# Reshaping an antibody interface against a cupin domain

We start with an antibody Fv that lies across the strands and neighbouring loops of its target, a (S)-ureidoglycine aminohydrolase cupin domain-containing protein from Pseudonocardia. All structures and binding effects here are model predictions, and experiments might disagree.

Target: MSQLLGNAFSAELDWKPKTPTLRTGARYLDSLTADTAVDVWGAEVGEYEGVTADEIFVVLEGKAEVTFHRTGETIVIGPGDIVRLFAGDTDTWRTIETIRKVSFYVPPVESGS

Starting design: VH: QVQLVQSGAEVKKPGSSVKVSCKASGGTSSIKSVSWVRQAPGQGLEWMGWIFLDDGYANYAQKFQGRVIITADESSNTAYMELNSLKSEDTAVYYCAKNSLLATSPRPGDGAITLDIWGQGTMVTVSS VL: DIVLTQTPLSLPVSLGDQASISCRSSQSLVDEYDFNFLHWYLQKPGQSPKLLIYKASNRFSGVPDRFSGSGSGTDFTLKISRVEAEDLGVYFCSQSLYEFSYTFGAGTKLELK

HC and LC mark the binder's heavy and light chains, each numbered sequentially; residues without a chain label are the target's.

In CDR-H2, HC Asp54 and HC Asp55 form salt bridges with Arg70, while HC Tyr57 hydrogen-bonds to His69. CDR-H3 reaches over Tyr28 and Tyr105. In CDR-L1, LC Glu32 hydrogen-bonds to Thr24 and Trp41, and LC Tyr33 to Asp39 and Tyr105. CDR-L3 rests against Lys18 through Pro20, and against Glu49.

## 1. HC Gly109Phe

Predicted affinity is lower, so we keep the starting design as the parent sequence. The glycine has no consistent target partner. Phenylalanine adds bulk and restricts the backbone, but the variant cannot be placed reliably, so the contacts offer no explanation.

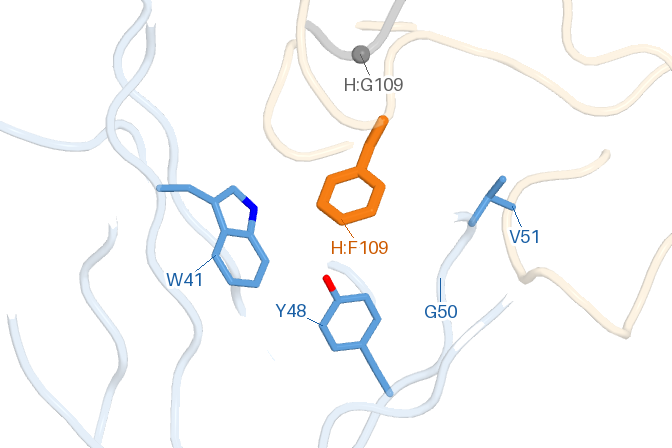
HC Gly109Phe with target Trp41, Tyr48, Gly50 and Val51, showing the old side chain in gray, the new in orange and target residues in blue. The close-ups each come from a single predicted structure, whose polar contacts are dashed; only those that persist from model to model count as bonds in the text.

## 2. LC Glu32Val + LC Phe100Thr

This variant is expected to be a much weaker binder, and we leave it behind. Valine cannot make the glutamate's hydrogen bonds to Thr24 and Trp41, and threonine lacks the ring that rests on Glu49 and Thr90. Either loss could matter, though the new binding arrangement is uncertain.

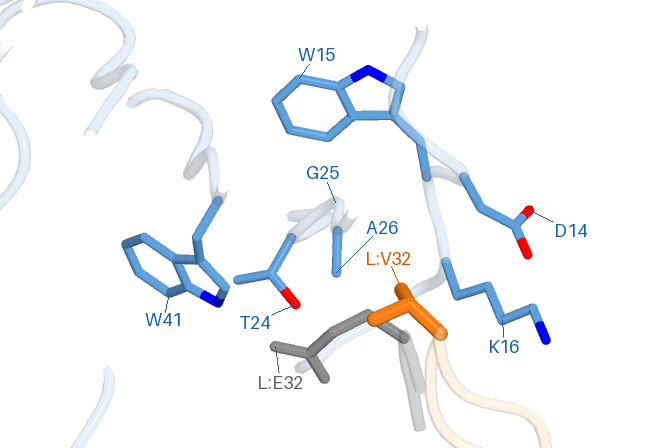
LC Glu32Val, overlaid on the earlier pose, with target Thr24, Gly25, Ala26 and Trp41.

## 3. HC Pro106Leu + LC Phe100Asn

The pair is expected to hurt badly, and the parent sequence stays. The proline lies against Ala34 and Asp35 and may stiffen its loop, while asparagine replaces the ring beside Glu49 and Thr90 with a small polar group. No dependable structure emerges, and we cannot divide the blame.

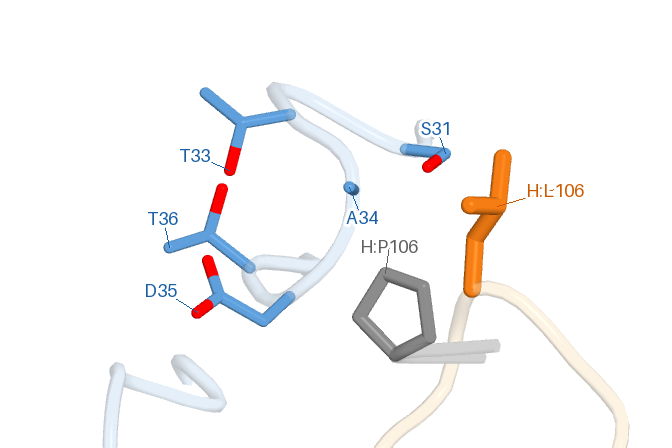
HC Pro106Leu with target Thr33, Ala34, Asp35 and Thr36.

## 4. HC Arg107Leu

Here we expect a weaker binder, so arginine remains. In the parent sequence it leans on Tyr28. Its long reach and flat, charged tip may suit that aromatic surface better than a branched hydrocarbon, although where leucine would sit is unresolved.

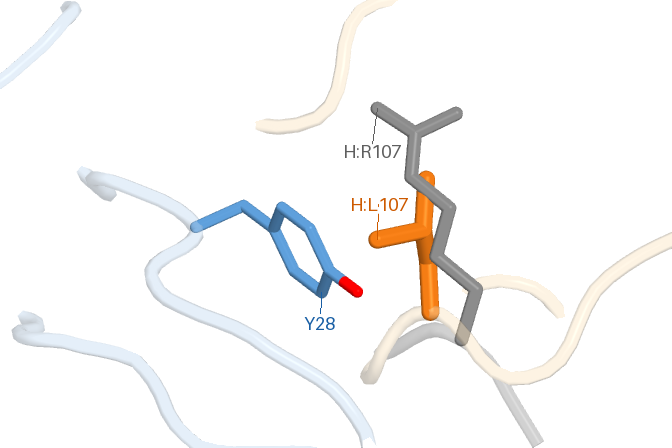
HC Arg107Leu with target Tyr28.

## 5. LC Phe100Tyr

This replacement lowers predicted affinity and is dropped. Phenylalanine touches Glu49 and Thr90, and tyrosine adds only a hydroxyl. Perhaps that extension is hard to accommodate, but without a trustworthy placement we cannot see why.

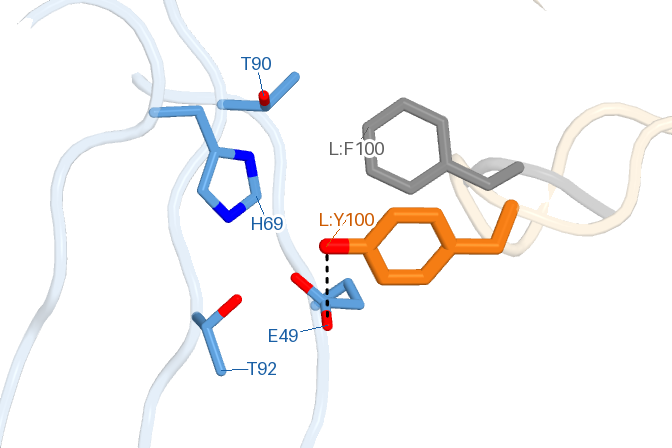
LC Phe100Tyr with target Glu49, His69, Thr90 and Thr92.

## 6. HC Phe52Val + HC Asp55Ser

Together these are expected to help, and the variant becomes the parent sequence. Phenylalanine lies against Arg70 and Thr90, whereas valine only grazes His69 and Thr90. Serine gives up the aspartate's salt bridge to Arg70 but still touches that residue, and it hydrogen-bonds to the His69 backbone.

Elsewhere, HC Asp54 now packs against Arg70, and HC Leu101 against Val51. Smaller side chains may let the loop settle more comfortably, though neither replacement can take the credit alone.

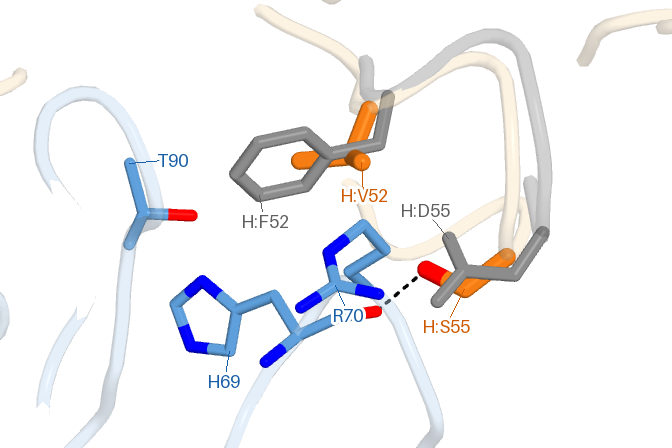
HC Phe52Val + HC Asp55Ser with target His69, Arg70 and Thr90, the old binder overlaid on the new pose.

## 7. HC Tyr57Asn + LC Tyr33Leu

Predicted affinity is much lower, so both tyrosines stay. In the parent sequence, HC Tyr57 hydrogen-bonds to Glu49 and contacts His69. LC Tyr33 hydrogen-bonds to Asp39 and Tyr105 while resting on Ala26 and Trp41. Asparagine shortens one side chain and leucine strips the other of its hydroxyl. Losing that combination of ring and hydrogen bond plausibly matters at one or both sites, but the variant's own contacts are uncertain.

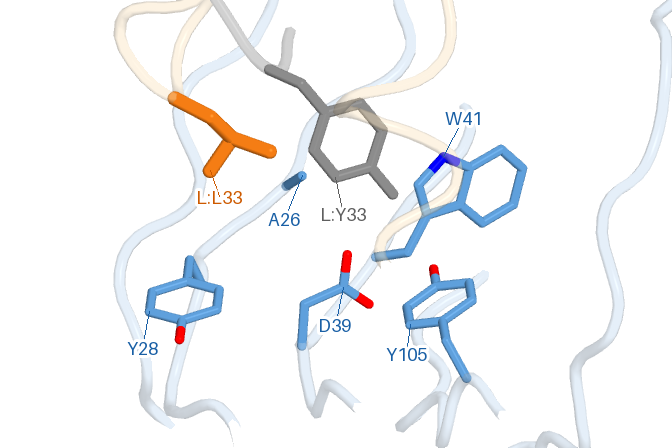
LC Tyr33Leu with target Ala26, Tyr28, Asp39, Trp41 and Tyr105.

## 8. HC Gly109Phe

On the current parent sequence, this replacement is expected to hurt greatly, and it is set aside. The glycine still lacks a regular partner and the variant again has no reliable placement, leaving the cause open.

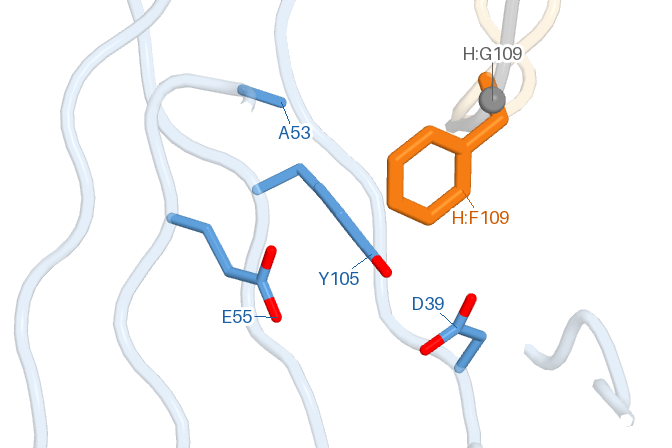
HC Gly109Phe with target Asp39, Ala53, Glu55 and Tyr105.

## 9. LC Val30Phe

The variant is expected to be a weaker binder and goes no further. Valine just brushes Lys16. Phenylalanine finds no lasting contact, and the antibody sits differently on the target. The larger group may disturb CDR-L1 while offering nothing in return.

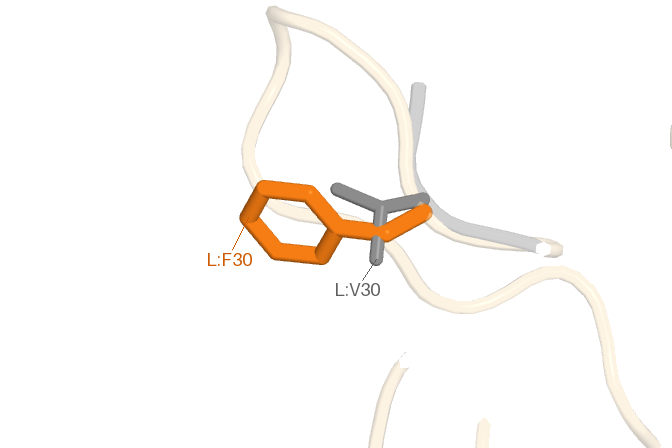
LC Val30Phe, the old binder overlaid on the new pose, with no target residue near enough to draw.

## 10. HC Asp54Glu + HC Leu101Val

Predicted affinity is much higher, and we carry both replacements forward. Glutamate keeps the aspartate's charge and its contact with Arg70. Valine keeps the leucine's contact with Val51 and adds Gly88.

Packing also grows elsewhere: HC Val52 against His69, HC Ser55 against Thr71, and LC Glu32 against Trp41. One side chain lengthens, another shortens, and together they seem to improve the fit across both chains.

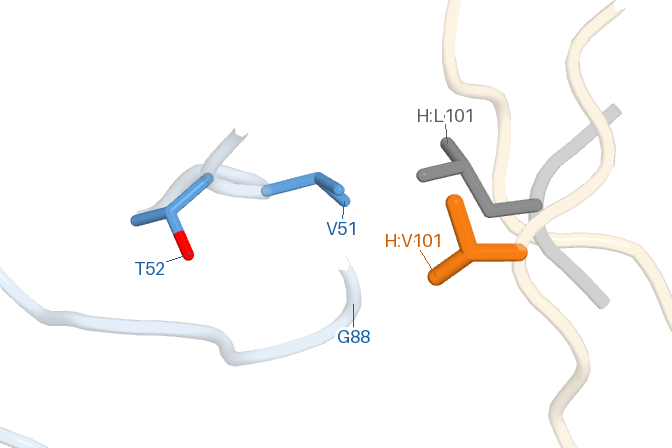
HC Leu101Val with target Val51, Thr52 and Gly88.

## 11. HC Val52Ala + HC Lys98Thr

These replacements are expected to hurt, and neither is kept. Alanine loses the valine's contact with His69 and only skims Thr90, while LC Glu32 loses its packing against Trp41. Neither lysine nor threonine at HC 98 steadily touches the target. Alanine may be too small, though an indirect effect of the threonine on CDR-H3 is also possible.

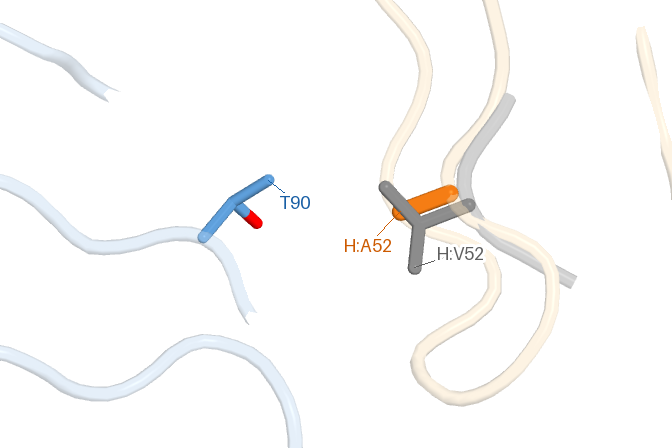
HC Val52Ala with target Thr90, the old binder overlaid on the new pose.

## 12. LC Phe100His

Predicted affinity is essentially unchanged, and the parent sequence stands. Phenylalanine contacts Glu49, His69 and Thr90, whereas histidine hardly reaches Glu49, and LC Glu99 also loses touch with Gly50. Those contacts may contribute little here, or a compact polar ring may compensate in ways we cannot see.

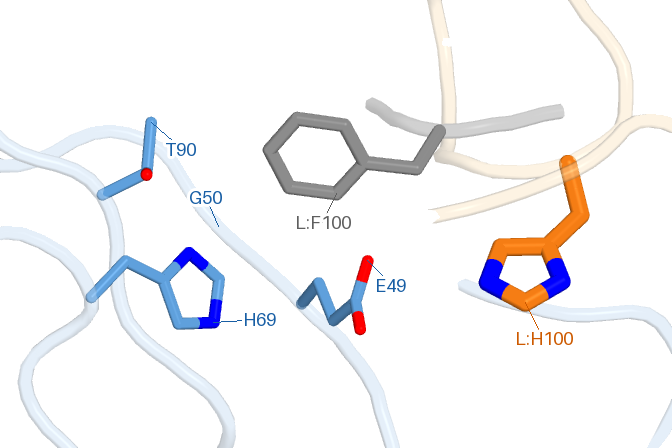
LC Phe100His with target Glu49, Gly50, His69 and Thr90.

## 13. LC Glu99Leu

This variant is expected to be a stronger binder and becomes the parent sequence. Both side chains lie against Glu49 and Gly50, but leucine trades Val51 for Thr90, and LC Phe100 leaves His69. In the starting design, LC Glu99 sits close to the like charge of Glu49. A neutral side chain plausibly preserves packing while removing that repulsion.

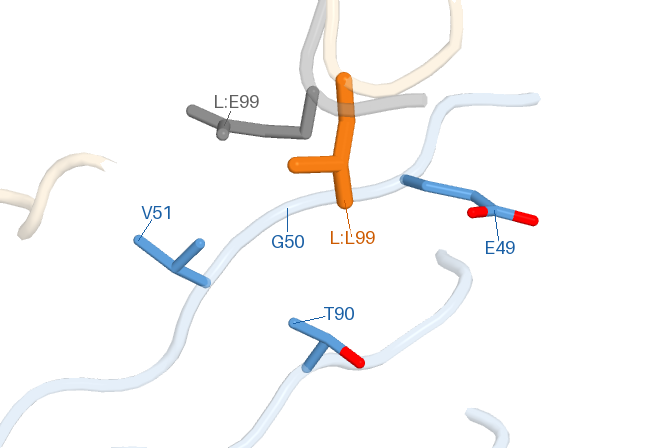
LC Glu99Leu with target Glu49, Gly50, Val51 and Thr90.

## 14. LC Leu97Phe

With phenylalanine, predicted affinity is lower, so we keep leucine. The leucine has no stable target contact here, and the ring gains only glancing ones with Pro17 and Lys18. LC Phe100 regains His69, but two hydrogen bonds disappear: HC Asn59 to Glu49, and the HC Pro108 backbone to Tyr28. LC Tyr33 also loses contact with Tyr28. The bulk appears to unsettle more than it adds.

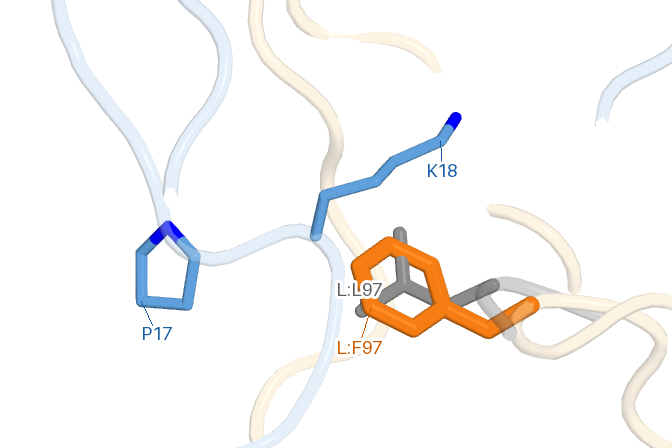
LC Leu97Phe with target Pro17 and Lys18.

## 15. HC Asp110Tyr + HC Ile113Ala

We expect a weaker binder from this pair, and the parent sequence is retained. Where aspartate has no steady partner, tyrosine hydrogen-bonds to Glu55 and rests on Tyr105. Alanine, however, gives up most of the isoleucine's contact with Val51. That hydrophobic loss may outweigh the new contacts, but neither replacement is tested alone.

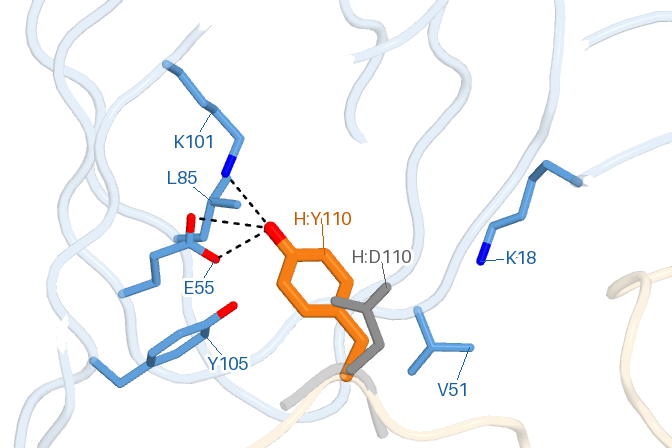
HC Asp110Tyr with target residues including Val51, Glu55 and Tyr105.

## 16. HC Gly109Phe

On this parent sequence, the replacement is expected to help, and we keep it. Glycine only brushes Tyr28. Phenylalanine settles against Thr52, Ala53 and Tyr105, and its backbone hydrogen-bonds to Tyr105. HC Arg107 gains contacts with Asp35 and Tyr105, and HC Tyr57 with Thr67. In exchange, Tyr28 loses its hydrogen bond with the HC Pro108 backbone and its contact with LC Tyr33, and LC Leu99 leaves Gly50.

Recall that this same replacement lowers predicted affinity in two earlier backgrounds. The intervening changes presumably position the loop so that the ring can reach a useful surface.

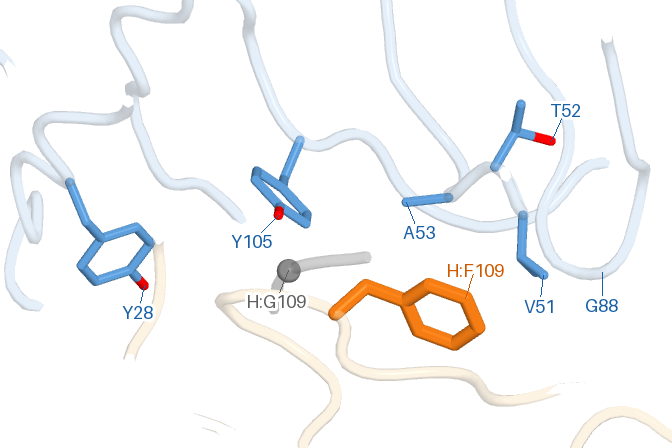
HC Gly109Phe with target residues including Tyr28, Thr52, Ala53 and Tyr105.

## What the target asks of a binder

The best design carries HC Phe52Val + HC Asp54Glu + HC Asp55Ser + HC Leu101Val + HC Gly109Phe + LC Glu99Leu. Its predicted affinity is much higher than the starting design's, and its interface is modelled with confidence.

Final design: VH: QVQLVQSGAEVKKPGSSVKVSCKASGGTSSIKSVSWVRQAPGQGLEWMGWIVLESGYANYAQKFQGRVIITADESSNTAYMELNSLKSEDTAVYYCAKNSVLATSPRPFDGAITLDIWGQGTMVTVSS VL: DIVLTQTPLSLPVSLGDQASISCRSSQSLVDEYDFNFLHWYLQKPGQSPKLLIYKASNRFSGVPDRFSGSGSGTDFTLKISRVEAEDLGVYFCSQSLYLFSYTFGAGTKLELK

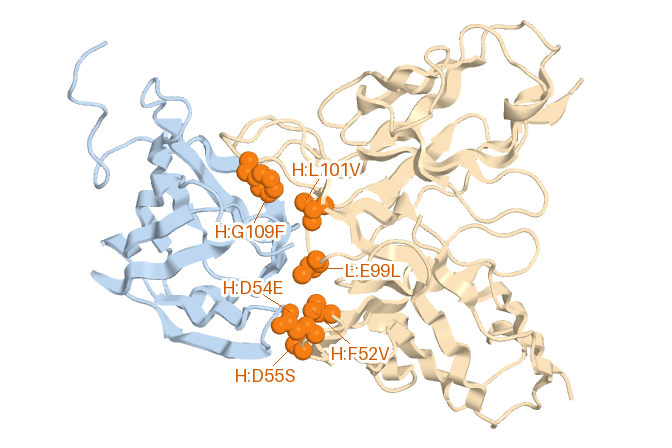
The whole final complex, with the target pale blue, the binder pale orange and side chains that differ from the start as orange spheres.

Around target His69 through Thr71, the predictions favor compact valine at HC 52, glutamate at HC 54 and a small hydrogen-bonding serine at HC 55. At Val51 they favor branched hydrophobic residues, HC Val101 and HC Ile113. All of these preferences come from paired replacements.

Single replacements favor neutral leucine over glutamate at LC 99, beside Glu49, and phenylalanine or histidine at LC 100. They also favor arginine at HC 107, against Tyr28, and phenylalanine at HC 109, against Tyr105, although that ring helps only in the background carrying the other five changes.

Finally, the predictions favor keeping the hydrogen-bonding side chains of LC Glu32, LC Tyr33 and HC Tyr57, again on paired evidence. They argue against bulky rings at LC 30 and LC 97, against tyrosine at LC 100 and, more tentatively, against trimming HC 52 or HC 113 to alanine.